Scientist: The target is a YqcC family protein from Alteromonas: MYDEILPLLDSLEAQMKHRGLWSNKRPSAAALASTEPFACDSLSFNQWLQFIFIPRFKALILNHRPLPATIAISPAAQVWLADEVAIQKVLTEIDQTVAANASGNIGND

The starting nanobody, numbered sequentially along its chain, is: QVQLVESGGGLVQAGGSLRLSCAASGFTRSIPPMYWYRQAPGKEREWVAAIDGIGSETRYADSVKGRFTISRDNAKNTVYLQMNSLKPEDTAVYYCNVIAGGRTGGSETYWGQGTQVTVSA

Folding the sequences together gives this model.
């Protein structure tokens, strides 16, 4: 699973950079440190991918920590990145890889 | 506890208008991107409209562009769908949906119970 996800995260970053969707400006510390228990309520979808999703998943993989048991990012990408077929495909593969491994995974939800 | 409650559905004649509401609770300051879906009898659920968490970006399915408008009132944690020029093919149960990304990099999905919209010829 980790060997499958890490290349996909690298591909996602590369595709976002190629498409001009990668920002050179970091959001404020307040935006990144949202007090909402389950959402980064002040970030756009692209900002969430760049500043939360990619770094967090990479950190979990590199530190051999469990990934979330479920993710469902591809539906959001189909709405917000409708013109970005390659990015949608990468996110679908990430969603599917996580789901496939969760079917054999017990204990972490 | 996150809850989404749709309201404003009903029976309307073709060419009429309805305004749907989705009241969100369980968020403390603002709500994440919100989506409207609909499901007609015997059909797959389909996406209709979306608004981002900031409120600056909206998206619409081609079948509703120019007729439906999504908006939000973050003070009330509520998202609206103004539906104008309704057609019989708009008949469906309308659901609001939240896909919320978290600081852990995971995501959580929430659905409301749905509200029935019926458009008569």
């Amino acid at each position: 699973m980790y060997d499958e996800i890490l290349p996909l995260l690298d591909s996602l970053e590369a595709q976002m950079k190629h498409r001009g969707l990668w920002s050179n400006k970091r959001p404020s510390a307040a935006a990144l440190a949202s007090t909402e228990p389950f959402a980064c309520d002040s970030l756009s979808f692209n900002q969430w991918l760049q500043f939360i999703f990619i770094p967090r998943f990479k950190a979990l993989i590199l530190n051999h920590r469990p990934l979330p048991a479920t993710i469902a990012i591809s539906p959001a990408a189909q709405v917000w990145l409708a013109d970005e077929v390659a990015i949608q495909k990468v996110l679908t593969e990430i969603d599917q890889t996580v789901a496939a491994n969760a079917s054999g995974n017990i204990g972490n939800d | 506890q996150v809850q989404l409650v749709e309201s404003g559905g009903g029976l309307v004649q073709a060419g009429g208008s309805l305004r749907l509401s989705c009241a969100a609770s369980g968020f403390t300051r603002s709500i994440p991107p919100m989506y409207w879906y609909r499901q007609a009898p015997g059909k797959e659920r389909e996406w209709v409209a979306a608004i981002d968490g900031i409120g600056s970006e909206t998206r619409y399915a081609d079948s509703v562009k120019g007729r439906f408008t999504i908006s939000r009132d973050n003070a009330k944690n509520t998202v609206y769908l103004q539906m104008n020029s309704l057609k019989p093919e708009d008949t469906a149960v309308y659901y609001c949906n939240v896909i919320a990304g978290g600081r852990t990099g995971g995501s959580e999905t929430y659905w409301g119970q749905g509200t029935q919209v019926t458009v008569s010829a």

Colleague: All structures and binding outcomes here are predicted by a model rather than measured.

Scientist: What does D52M+R103P do to the nanobody?

Colleague: Predicted affinity is about the same, so we keep the starting design. In CDR2, M52 rests against target W80 just as the aspartate does. In CDR3, R103 only brushes the target, whereas P103 makes a backbone hydrogen bond to target R56. Binder G102 loses its bond to target W48, so gains and losses may cancel.

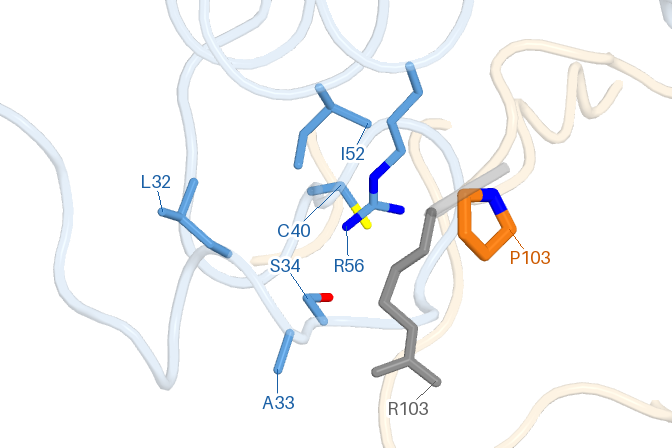
R103P near target A33, S34 and R56, with the old side chain gray, the new one orange and target residues blue. These views use one predicted model apiece and draw its polar contacts as dashes; the text counts only contacts that most of the models share.

Scientist: And D52M alone?

Colleague: Again the prediction is level, and the mutation is not kept. The flexible, nonpolar methionine reaches target C40 as well as W80, but binder T28 gives up its hydrogen bond to target E36. Extra packing here brings no net benefit.

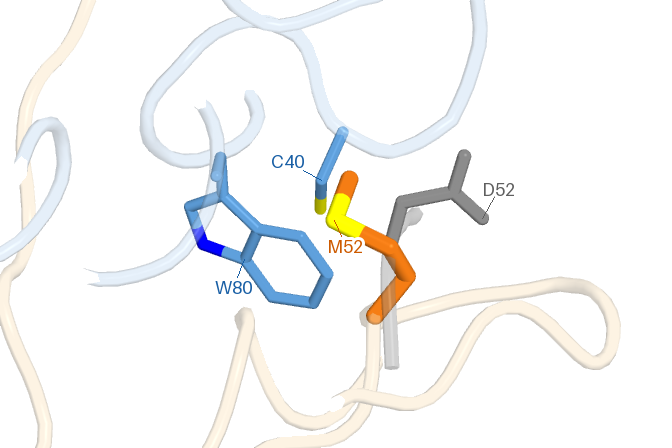
D52M beside target C40 and W80.

Scientist: How about P32W+G106F, in CDR1 and CDR3?

Colleague: That design is less likely to bind, by the model. Originally, binder P32 has no steady contact and G106 skims target W48, F57, P68 and I71. With both aromatic rings added, the model finds no reliable placement for the nanobody. Bulk may be the problem, but I can't say at which position.

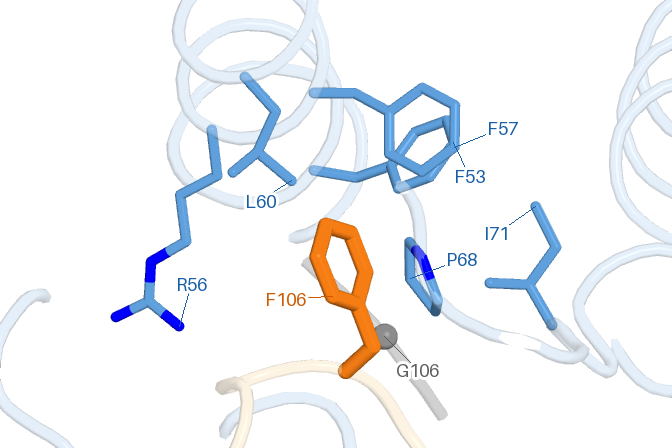
G106F with target F57, P68 and I71.

Scientist: What happens with R59G+G101A?

Colleague: It comes out far behind in the prediction, with no dependable pose. Glycine removes the CDR2 arginine side chain that lies against target V79 and W80. Alanine adds a methyl group in CDR3, where G101 grazes target F38, C40 and W48. This pair alone can't separate their effects.

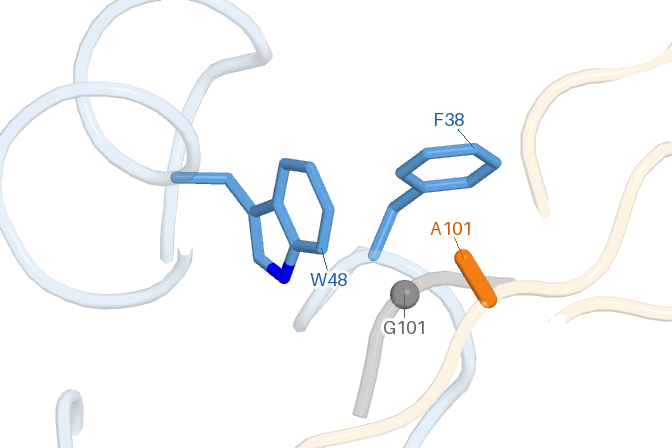
G101A next to target F38 and W48.

Scientist: Then take R59E by itself.

Colleague: Predicted affinity is much lower, and again there is no trustworthy pose. Arginine can lay its long chain and flat, positive tip against target V79 and W80, while glutamate is shorter and negative. Neither glutamate nor glycine can reproduce that packing, which could explain both results.

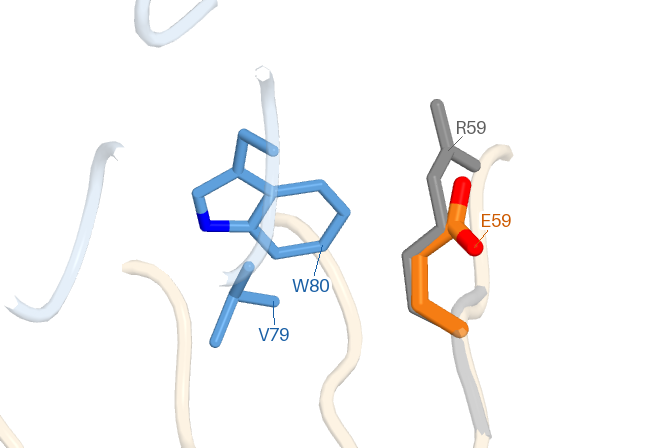
R59E near target V79 and W80, with the variant laid onto the earlier design's pose.

Scientist: What about G101A+T104D, both in CDR3?

Colleague: The modelled interface improves, and this becomes the working design. Where glycine makes only glancing contact, A101 packs against target F38 and W48 and forms a backbone-to-backbone hydrogen bond with F38. D104 settles against target P68, which threonine only skirts. Binder R103 and S107 also gain bonds to the backbone of target L32 and T70, respectively, though G102 loses its bond to target W48. The loop seems better seated, but the credit belongs to the pair.

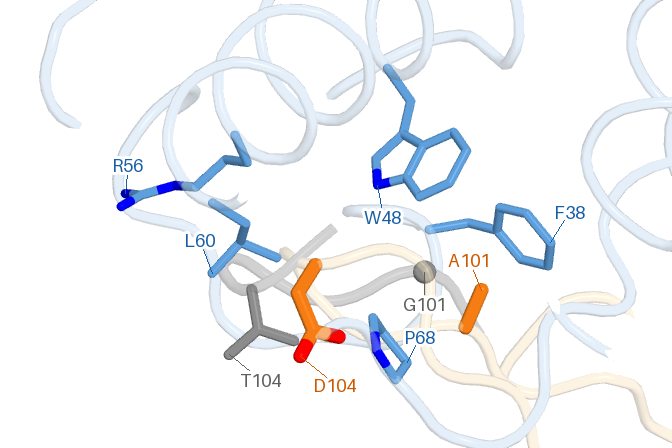
G101A+T104D with target F38, W48 and P68.

Scientist: From there, how does P33L+D52K+E57I fare?

Colleague: It falls behind the working design in the prediction. In CDR1, P33 touches target C40, while leucine also reaches P37, F38 and W80. In CDR2, K52 keeps the contact with target W80, and I57 leans on that ring more than glutamate does. However, the pose shifts, and binder R29, I99 and A100 come away from target E36, P75 and P37, respectively. The local gains may cost the wider fit.

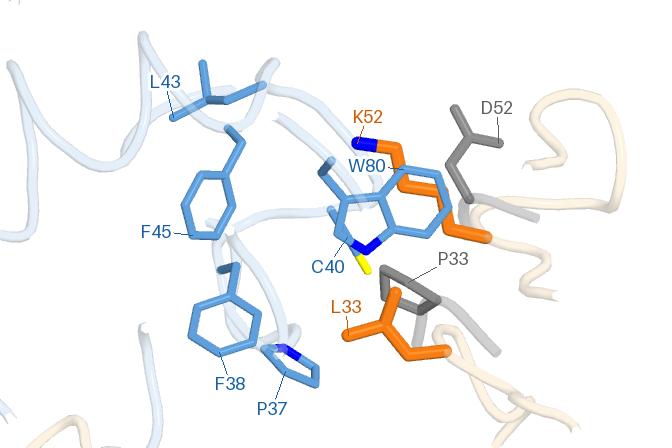
P33L and D52K among target P37, F38, C40 and W80.

Scientist: And S30T+I99R+R103K?

Colleague: The modelled interface deteriorates. In CDR1, T30 lacks the serine's hydrogen bond to target E36. In CDR3, R99 keeps the isoleucine's contact with target P75 but not F38. K103 loses the arginine's packing on target I52 and its bonds to the backbone of target L32 and S34. Lysine keeps the charge but lacks the branched tip that can bridge several acceptors. Any of these losses could matter.

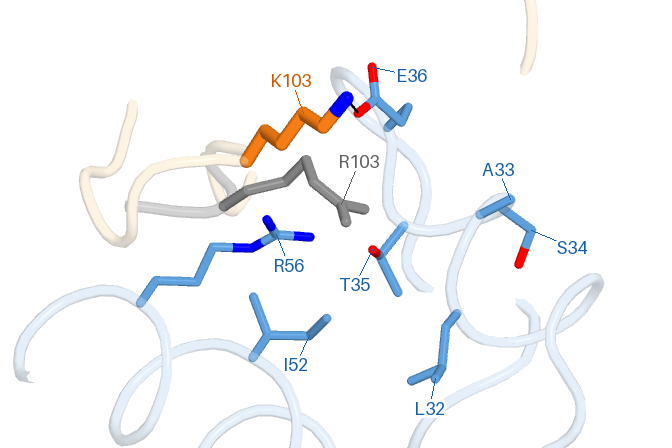
R103K near target L32, S34, I52 and R56.

Scientist: What does R29K+P32D do in CDR1?

Colleague: Predicted affinity is lower. R29 lies against target E36 and P32 against target P37, whereas K29 only brushes the target and D32 has no steady partner. In CDR3, A101 also loses its backbone bond to target F38, which suggests the two loops depend on each other for positioning.

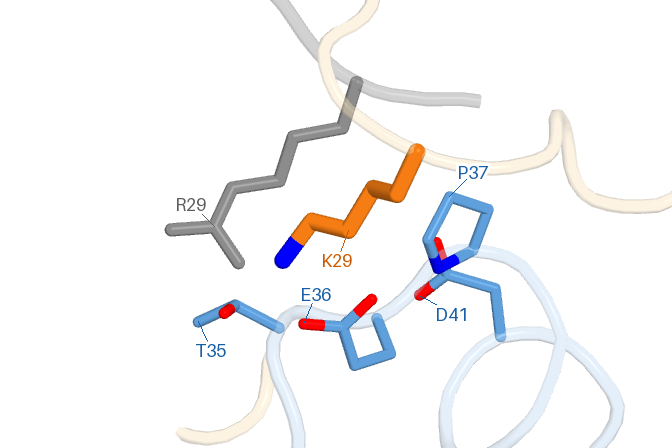
R29K beside target T35, E36 and P37.

Scientist: How about G105L in CDR3?

Colleague: By the model, it is less likely to bind. The glycine lightly touches a largely hydrophobic patch, and leucine does pack there, against target F53, R56 and F57. But neighboring binder D104 loses target P68. Fitting in a side chain may distort the loop more than the new packing is worth.

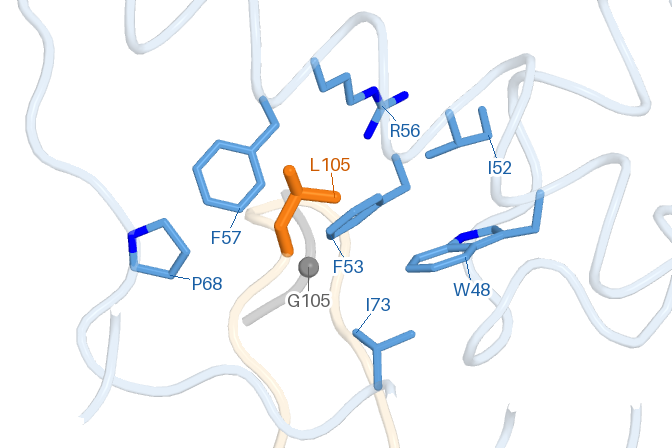
G105L with target F53, R56, F57 and P68.

Scientist: And next door, G106L?

Colleague: Predicted affinity drops sharply, and the model cannot settle on a pose. G106 passes close to target P68, T70 and I71, right before binder S107, which bonds to the target backbone. I infer that this spot needs glycine's small size or flexibility, which also fits the design containing G106F.

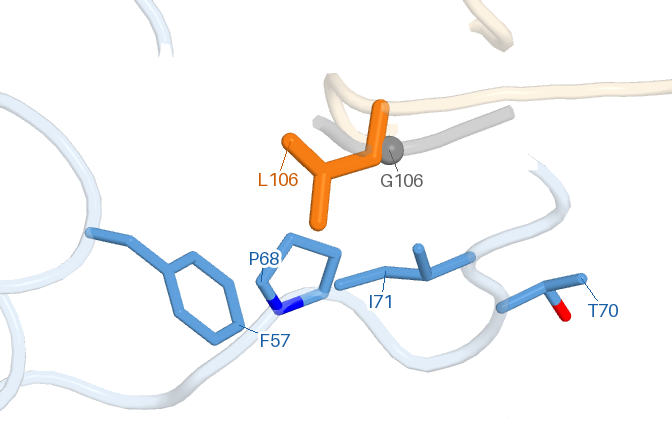
G106L near target P68, T70 and I71, with the variant laid onto the earlier design's pose.

Scientist: What about P32N+D52K+A100Q, one in each CDR?

Colleague: That comes out ahead in the prediction and is the new working design. The contacts don't readily explain why. N32 and Q100 touch target P37 more lightly than proline and alanine do, and K52 stays on target W80. Binder R29 gains a bond to the backbone of target T35 and E57 gains packing on target W80, but A101 loses its bond to target F38 and its packing on W48. D52K also appears in a design that falls behind, so I can't single it out.

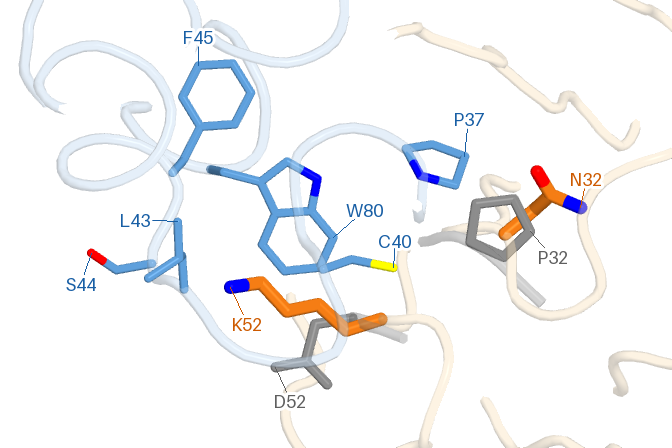
D52K and P32N with target P37, C40 and W80.

Scientist: What happens with R103W+G106W?

Colleague: The modelled interface deteriorates badly. W103 packs against target T35 and R56 and makes a backbone bond to R56, but gives up the arginine's bonds to target L32 and S34. W106 reaches target L60 and P68, where glycine makes little contact. Meanwhile binder D104 leaves P68, and S107 loses its bonds to target T70 and A72. The large rings probably push CDR3 off the target backbone.

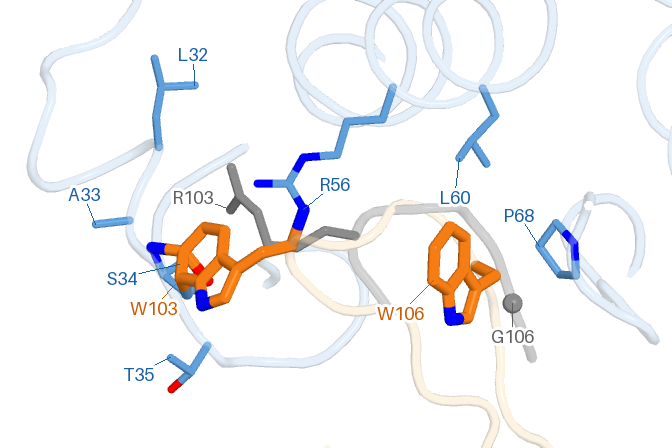
R103W+G106W with target T35, R56, L60 and P68.

Scientist: How does A101F do?

Colleague: Its predicted affinity is lower. Alanine now packs only against target F38, while phenylalanine also reaches F45, W48, I73 and A76. Those are suitable partners for a ring, yet binder I99 loses target F38 and P75, and binder P33 loses target C40. The ring seems to gain its place at its neighbors' expense.

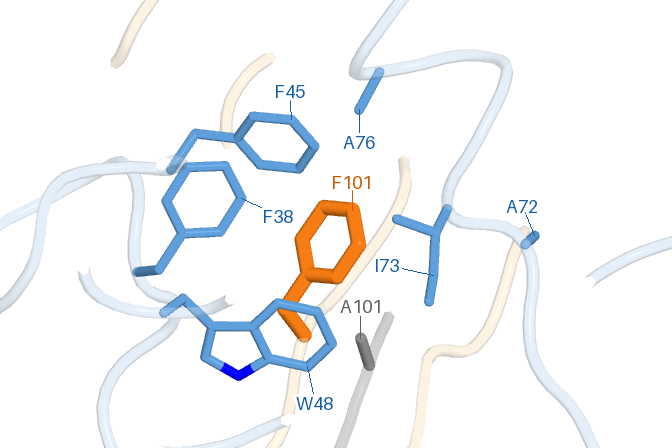
A101F among target F38, F45, W48, I73 and A76.

Scientist: And P33Y+G105R?

Colleague: It is much less likely to bind, by the model, and has no reliable pose. Tyrosine replaces a compact proline resting on target P37 and C40. Arginine brings bulk and charge where glycine skims target W48, F53 and I73. Either could disrupt the fit.

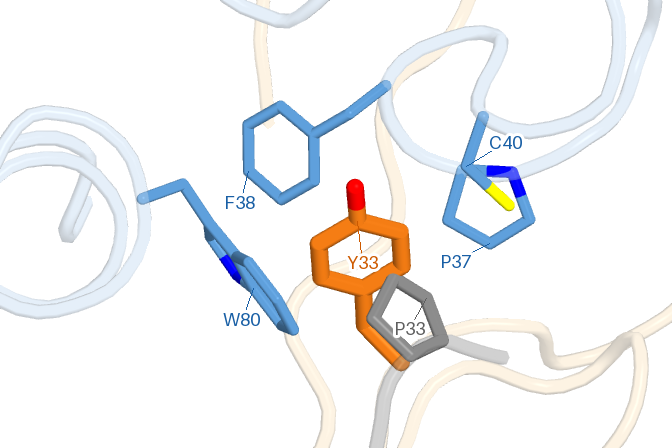
P33Y beside target P37, F38, C40 and W80.

Scientist: What does G55R in CDR2 do?

Colleague: Predicted affinity is higher, so it joins the working design. Neither glycine nor arginine has a steady target contact here. Elsewhere, binder S30 bonds to target E36, N32 packs against target C40 and P33 against target F38, while I99 loses target P75. The effect appears indirect, perhaps through loop shape or overall charge, but the contacts don't establish the cause.

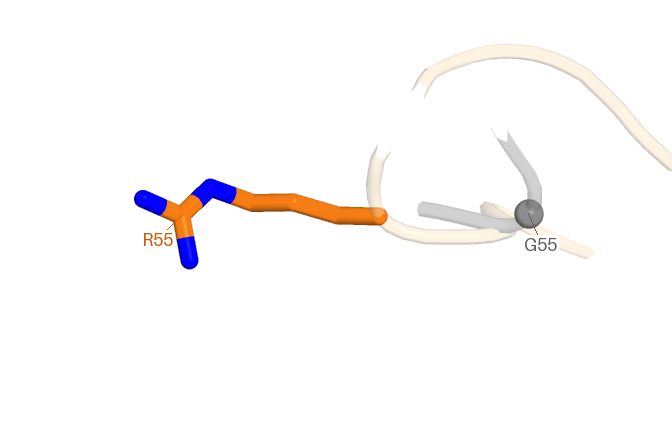
G55R, with the old binder laid onto the new pose and no target residue close enough to be drawn.

Scientist: How about P33I+D104E?

Colleague: It lands far behind in the prediction. I33 keeps target C40 and W80 but trades the proline's contact with F38 for P37. E104, one carbon longer than aspartate, only grazes target P68. Binder S30 also loses its bond to target E36, and R103 its packing on target I52. Both loops appear to loosen, though I can't apportion the loss.

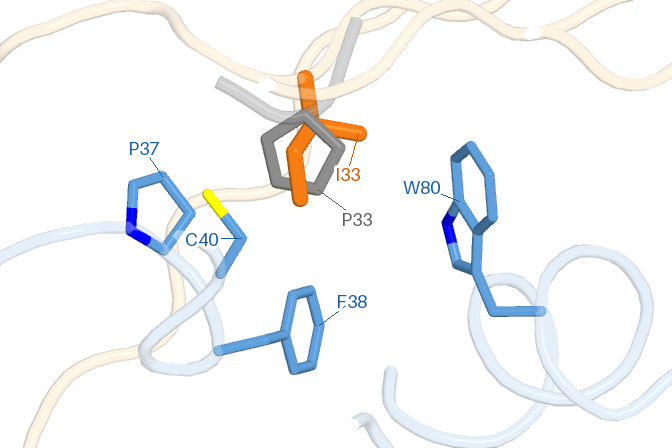
P33I with target P37, F38, C40 and W80.

Scientist: Which design is best overall?

Colleague: The working design, carrying P32N+D52K+G55R+A100Q+G101A+T104D. By the model it is far more likely to bind than the start, and its interface is confidently predicted. Its sequence is: QVQLVESGGGLVQAGGSLRLSCAASGFTRSINPMYWYRQAPGKEREWVAAIKGIRSETRYADSVKGRFTISRDNAKNTVYLQMNSLKPEDTAVYYCNVIQAGRDGGSETYWGQGTQVTVSA

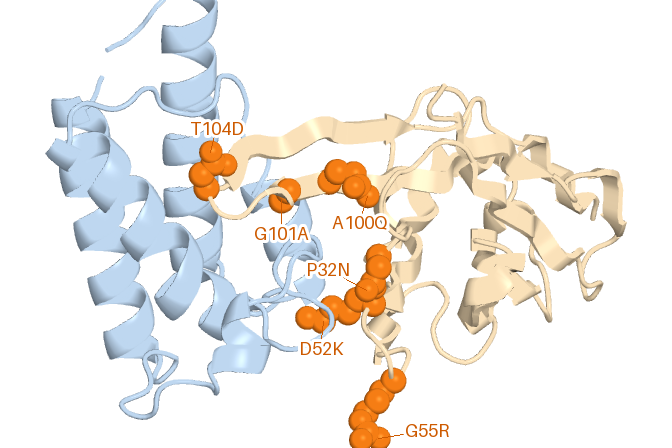
The final complex, with the target pale blue, the binder pale orange and side chains that differ from the start as orange spheres.

Scientist: So what does this target want from a binder?

Colleague: The predictions favor surrounding target W80 with binder P33, Y35, A50, K52, E57 and R59. Y35 supplies a hydrogen bond and joins W47 and R59 against target V79. Arginine is favored at binder position 59, while 52 is more tolerant.

Along target T35 to C40, they favor hydrogen bonding from binder R29, S30 and N32, with compact nonpolar P33, I99 and A101 against target F38. In CDR3, they favor R103 bonding to the backbone of target L32 and S34, despite the like charge of target R56 nearby. They also favor the short D104 on target P68 and S107 bonding to the backbone of target T70 and A72. Away from the interface, arginine is preferred to glycine at binder position 55.

The thing to avoid is extra bulk at binder positions 101, 105 and 106, and probably 33. Larger side chains there can add contacts, yet the predictions favor small ones that leave the surrounding packing and hydrogen bonds in place.